Nanobody design against the allophycocyanin alpha chain

A lone cysteine, which in nature carries a light-harvesting pigment, is the most distinctive residue of the target, the allophycocyanin alpha chain of Synechocystis sp. Every structure and binding outcome described here was predicted by computation, not measured.

Target sequence: SIVTKSIVNADAEARYLSPGELDRIKAFVTGGAARLRIAETLTGSRETIVKQAGDRLFQKRPDIVSPGGNAYGEEMTATCLRDMDYYLRLVTYGVVSGDVTPIEEIGLVGVREMYRSLGTPIEAVAQSVREMKEVASGLMSSDDAAEASAYFDFVIGKMS

Starting nanobody (VHH): QVQLQESGGGLVQPGGSLRLSCAASGYSISDYFMNWVRQAPGEGREWVSGIDGGSGATYYADSVKGRFTIARDNVKNTLYLLMDSLKSDDTAVYYCARIPHPGYFFGRFDYWGQGTQVTVSS

Residues are numbered sequentially along each chain, not by an antibody scheme. All mutations were in the binder, and each step was built on and compared with the best design so far, called the reference. The starting nanobody had no reliably modelled position on the target.

Step 1. The mutations p.Asn35Met in CDR1 and p.Tyr59Phe in CDR2 removed polar groups from residues with no established contacts. Predicted affinity probably fell relative to the reference. The variant could not be placed reliably either, so no contacts explained the result, and both mutations were dropped.

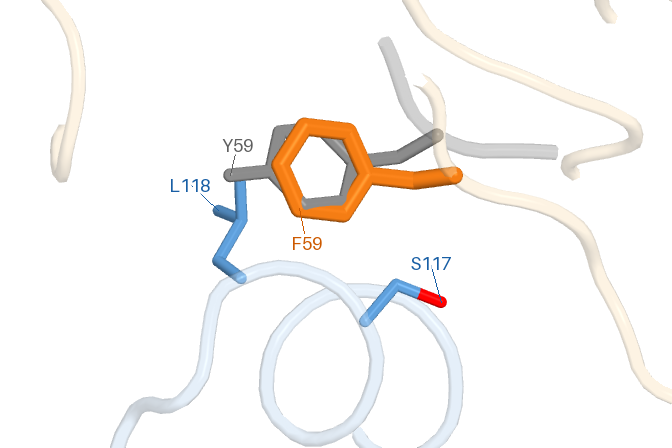
Binder p.Tyr59Phe, with the old side chain in gray, the new one in orange and target Ser117 and Leu118 in blue. These views use one predicted model apiece and draw its polar contacts as dashes; the description keeps to bonds found in a majority of the models.

Step 2. In CDR2, p.Tyr59Ser removed a ring, while p.Pro102Met and p.Gly103Ile added hydrophobic bulk to CDR3; none of the old residues had known partners. Together they probably left the modelled hold looser. The binding position remained uncertain, as did the cause, and the reference stood.

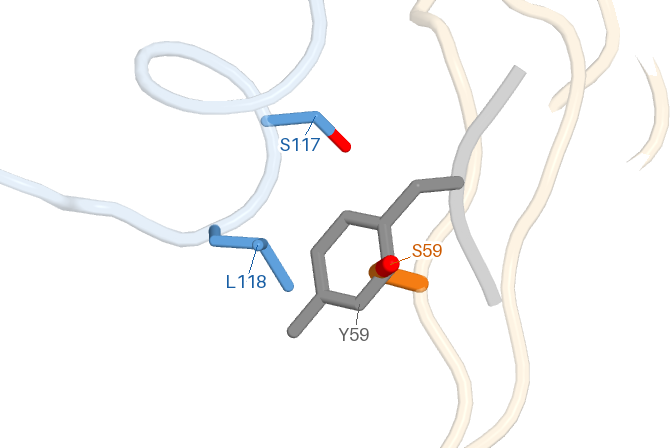
Binder p.Tyr59Ser beside target Ser117 and Leu118.

Step 3. The CDR3 mutations p.Phe105Asn and p.Gly107Met exchanged a ring for an amide and a glycine for a flexible side chain, again without known contacts. The pair appeared probably detrimental to predicted binding. No dependable interface emerged to show why, and neither was kept.

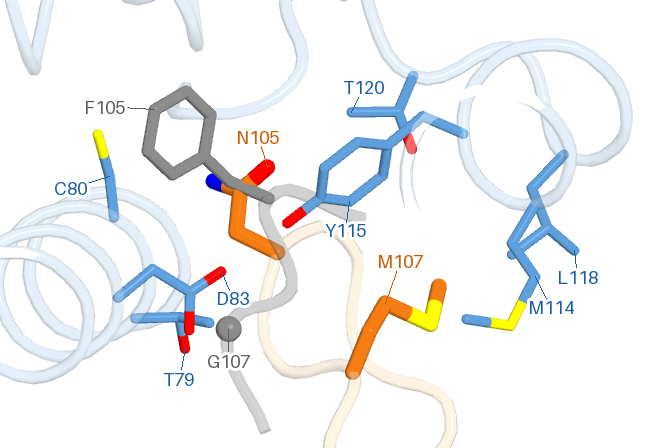
Binder p.Phe105Asn and p.Gly107Met with target Cys80, Asp83, Tyr115 and Leu118.

Step 4. The mutations p.Ile99His, p.Phe106Asn and p.Gly107Trp redistributed polarity and bulk along the still unplaced CDR3. With them, the computed hold probably loosened. The complex was again too uncertain to interpret, and the starting design remained the reference.

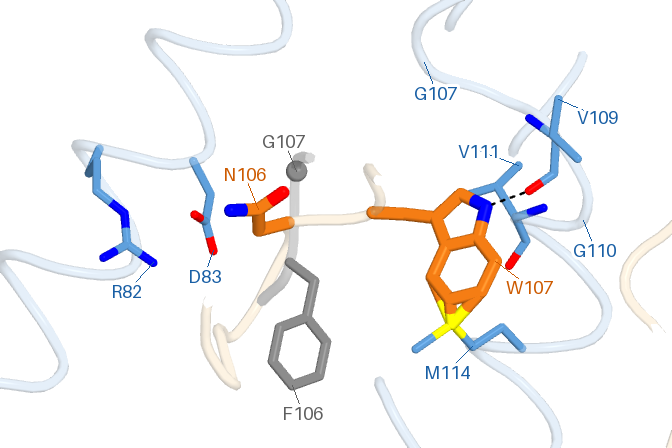
Binder p.Gly107Trp and p.Phe106Asn with target Arg82, Asp83, Val109 and Met114.

Step 5. The mutations p.Phe33Met in CDR1 and p.Gly107Tyr in CDR3 replaced residues with no assignable partners. They yielded a binder predicted to grip far more firmly, and both were carried forward. A defined interface appeared: binder Met33 rested against target Leu118, while binder Tyr107 lay against target Tyr115 and Leu118 and made a backbone hydrogen bond to that tyrosine. Covering this hydrophobic patch plausibly anchored the binder, although this step could not apportion the credit.

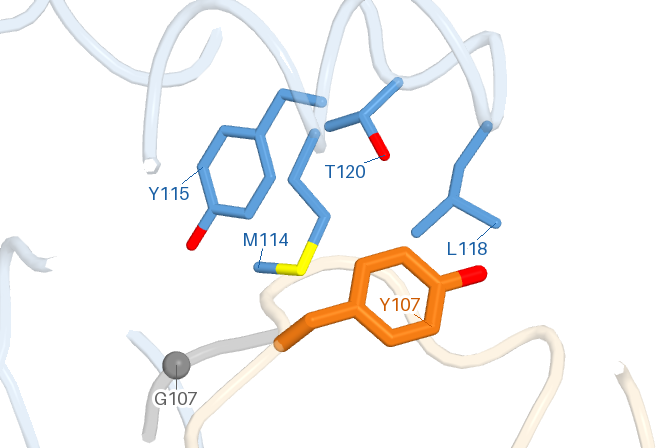
Binder p.Gly107Tyr with target Met114, Tyr115, Leu118 and Thr120, the old binder laid onto the new pose.

Step 6. The mutations p.Phe106Ile and p.Tyr107Ile replaced adjacent CDR3 rings. Binder Phe106 had touched target Asp83, Met84, Tyr87 and Val125, with a backbone hydrogen bond to Asp83, and binder Tyr107 had covered target Tyr115 and Leu118. Predicted affinity fell, and both were discarded. The binder shifted, setting its Ile106 against target Asp83, Tyr86 and Tyr87. Its Ile107 stayed on the hydrophobic patch but lost the hydrogen bond, perhaps because a branched side chain fitted less well.

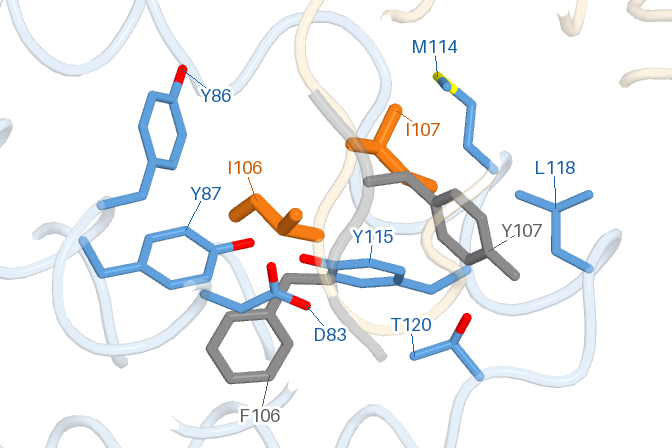
Binder p.Phe106Ile and p.Tyr107Ile with target Asp83, Tyr87, Tyr115 and Leu118.

Step 7. The reversion p.Tyr107Gly removed the ring lying on target Tyr115 and Leu118. It left the modelled hold looser, so tyrosine stayed. Glycine only grazed target Met114 and Tyr115, and the backbone hydrogen bond disappeared. This isolated a contribution from binder Tyr107, most likely through burial of nonpolar surface.

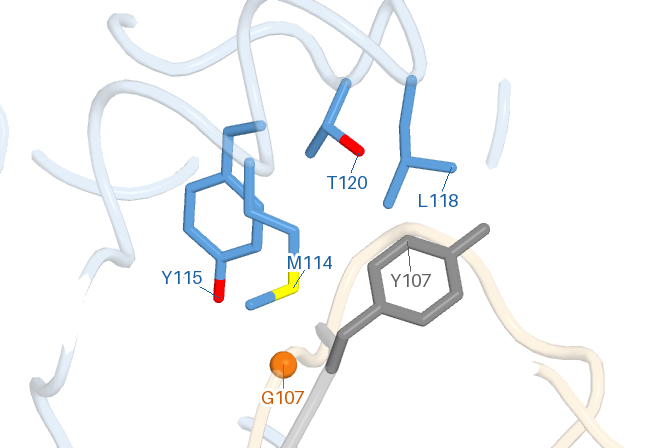
Binder p.Tyr107Gly with target Met114, Tyr115, Leu118 and Thr120.

Step 8. CDR3 received p.Gly103Asn, p.Phe106Gly and p.Phe109Met. In the binder, Gly103 had lacked a steady partner, Phe106 had reached target Met84, Tyr87 and Val125, and Phe109 had touched target Val109 and Met114. The combination appeared detrimental to predicted binding and was dropped. The new asparagine met target Thr79, but the glycine kept only the backbone bond to target Asp83, and the methionine touched only target Met114. Lost hydrophobic packing was a likely cause, though no single mutation could be blamed.

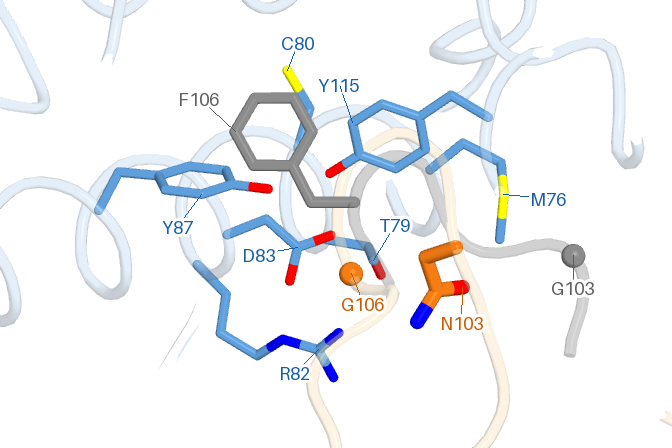
Binder p.Phe106Gly and p.Gly103Asn with target Thr79, Asp83 and Tyr87.

Step 9. The CDR2 mutation p.Tyr59Met replaced a ring resting on target Ser117 and Leu118. The computed hold loosened, and the reference stood. Methionine reached the same residues, but CDR3 gained contacts with target Thr79 and Arg82 while losing others with Ile64, Met76 and Val125. The flat tyrosine may have seated the binder better than a flexible chain could.

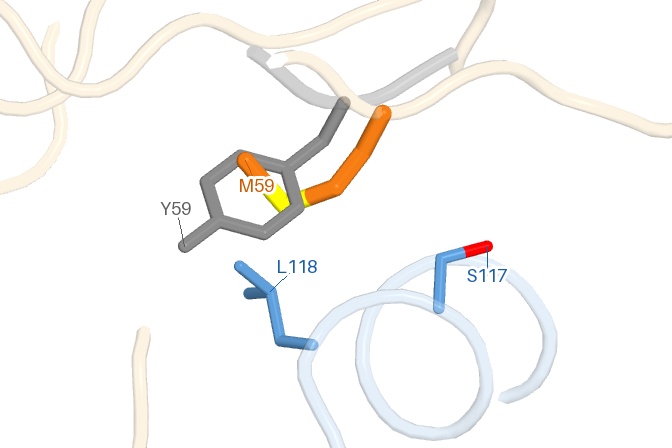
Binder p.Tyr59Met beside target Ser117 and Leu118.

Step 10. The mutation p.Phe106Trp enlarged the ring touching target Asp83, Met84, Tyr87 and Val125. It yielded a binder expected to grip about as firmly as the reference, and was not adopted. Tryptophan additionally reached target Cys80 and Ser128 but lost the backbone bond to Asp83, while binder Tyr104 gained one. These changes may have offset each other.

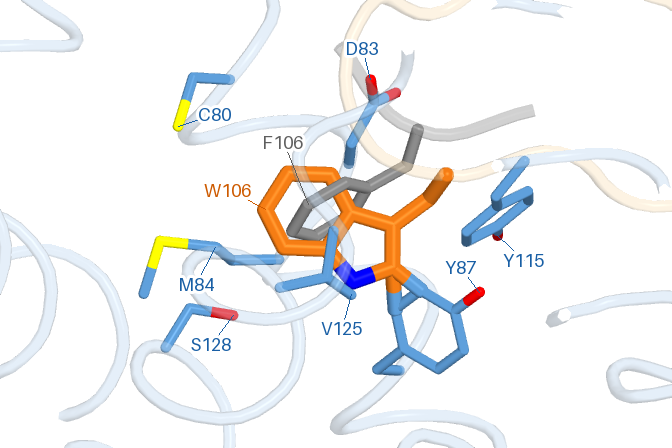
Binder p.Phe106Trp with target Cys80, Asp83, Met84, Tyr87, Val125 and Ser128.

Step 11. The mutation p.Phe106Arg put a positive charge in place of the same ring, next to target Asp83. Predicted affinity stayed roughly level, and phenylalanine remained. Arginine formed a salt bridge with target Asp83 and lay along Tyr86 and Tyr87, while binder residues 104 and 105 took over backbone bonding to the aspartate. Polar interactions apparently compensated for lost hydrophobic contact, suggesting a tolerant position.

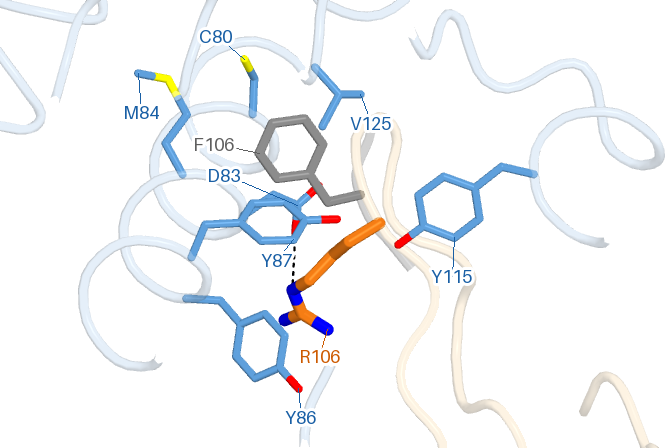
Binder p.Phe106Arg with target Asp83, Tyr86 and Tyr87.

Step 12. The CDR1 mutation p.Met33Trp enlarged a residue touching target Leu118. It left the predicted hold looser and was discarded. Tryptophan still met the leucine, but CDR3 lost contacts with target Ile64, Met76 and Tyr86. A rigid, bulky ring may have disturbed the seating that methionine allowed.

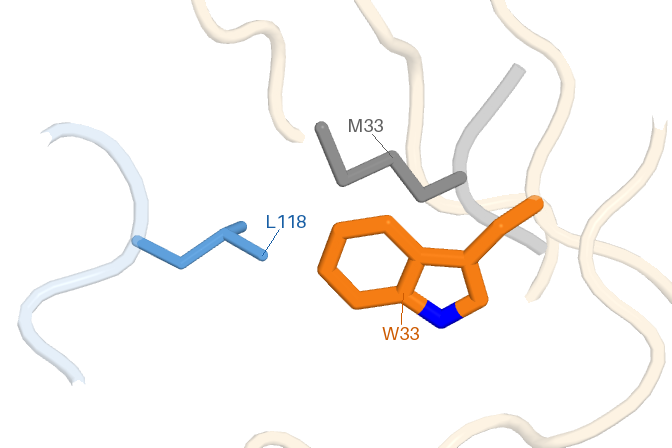
Binder p.Met33Trp beside target Leu118.

Step 13. The mutation p.Tyr59Ser, now alone, shortened the side chain covering target Ser117 and Leu118. It appeared detrimental to modelled binding, so tyrosine was retained. The binder could no longer be placed with confidence. Together with step 9, this suggested that a hydroxyl or a flexible chain could not substitute for the broad tyrosine ring.

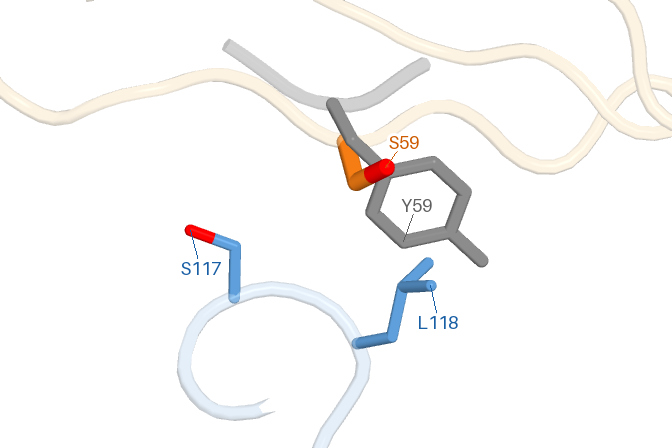
Binder p.Tyr59Ser with target Ser117 and Leu118.

Step 14. The CDR3 mutation p.Tyr104Arg replaced a ring lying on target Met76 and Thr79. The predicted hold tightened greatly, and the variant became the reference. Arginine kept both partners, added target Asn70 and Cys80, and made backbone hydrogen bonds to Asn70 and Asp83. Binder Phe105 gained backbone bonds to target Asp83 and Tyr87, although it left target Ile64 and binder Phe106 left target Met84 and Val125. The long, polar side chain probably let CDR3 settle into a better hydrogen-bonded arrangement; no salt bridge was seen for it.

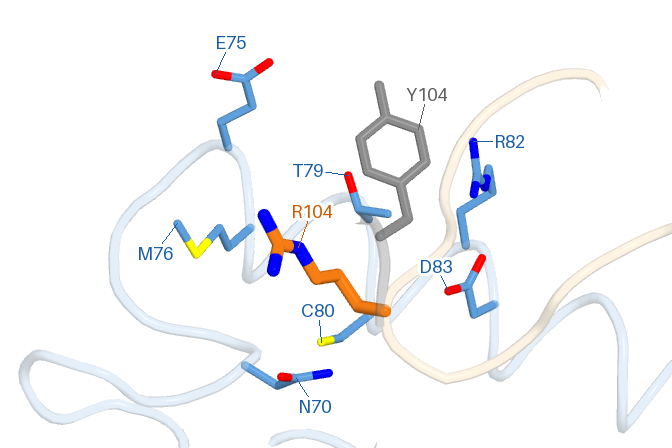
Binder p.Tyr104Arg with target Asn70, Met76, Thr79, Cys80 and Asp83.

Step 15. The CDR3 mutation p.His101Asp changed a residue that only brushed target Arg82. It yielded a binder predicted to grip more firmly and was carried forward. Aspartate also made little direct contact, while binder framework residue Trp112 newly met target Val109. Attraction to the positively charged arginine was plausible, but the contacts alone did not establish the cause.

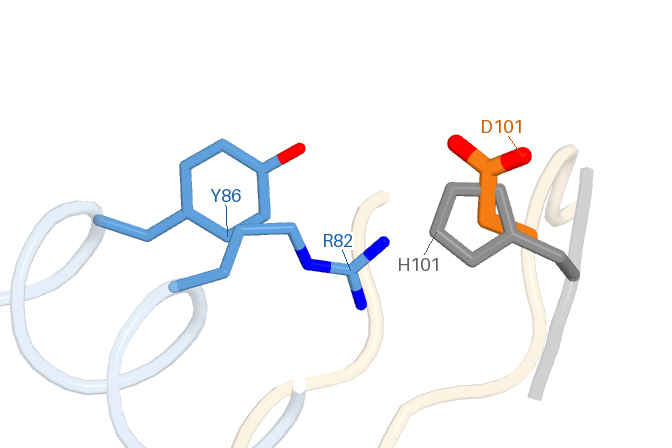
Binder p.His101Asp with target Arg82 and Tyr86.

Step 16. The CDR2 mutation p.Asp52Met accompanied p.Phe106Ala and p.Tyr107Phe. Binder Asp52 had no steady partner, and binder Phe106 now lay against target Asp83, Tyr86, Tyr87, Leu90 and Gly107. Binder Tyr107 covered target Met114, Tyr115 and Leu118. Predicted affinity rose, and all three were kept. The methionine found no steady partner, and the alanine retained the backbone bond to target Asp83 and contact with both tyrosines. The phenylalanine lost the bond to target Tyr115 but reached Thr120, while binder Asp101 engaged target Arg82 closely. A smaller residue at 106 may have eased the loop's fit, but no mutation was isolated.

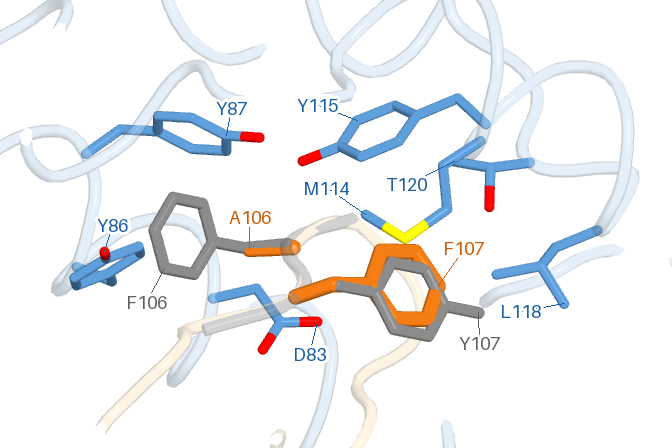
Binder p.Phe106Ala and p.Tyr107Phe with target Asp83, Tyr86, Tyr87, Tyr115 and Thr120.

The best design was that of step 16, with a confidently modelled interface and far better predicted binding than the start. It carried p.Phe33Met, p.Asp52Met, p.His101Asp, p.Tyr104Arg, p.Phe106Ala and p.Gly107Phe.

Final sequence: QVQLQESGGGLVQPGGSLRLSCAASGYSISDYMMNWVRQAPGEGREWVSGIMGGSGATYYADSVKGRFTIARDNVKNTLYLLMDSLKSDDTAVYYCARIPDPGRFAFRFDYWGQGTQVTVSS

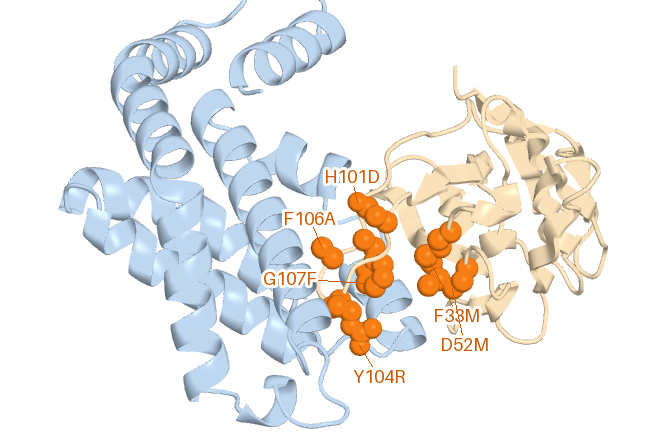
The whole final complex, with the target in pale blue, the binder in pale orange and side chains differing from the start as orange spheres.

The predictions favored a CDR3 whose backbone at 104 to 106 hydrogen-bonded to target Asp83. Around that core, they favored arginine at binder 104, reaching target Asn70, and aspartate at binder 101, which ended in a salt bridge with target Arg82. Binder Phe105 nestled among target Leu57, Cys80, Val125 and Ser128, while position 106 tolerated varied side chains.

On the target patch from Met114 to Leu118, the predictions favored a binder with tyrosine or phenylalanine at 107, methionine at 33 and tyrosine at 59, supported by Ile99 and Phe109. The framework also took part, with its Val37, Arg45 and Trp112 against target Val109, and its Trp47 against target Glu113, Met114 and Ser117. The binder changes to avoid, on these predictions, were tryptophan at 33, methionine or serine at 59, and loss of the ring at 107.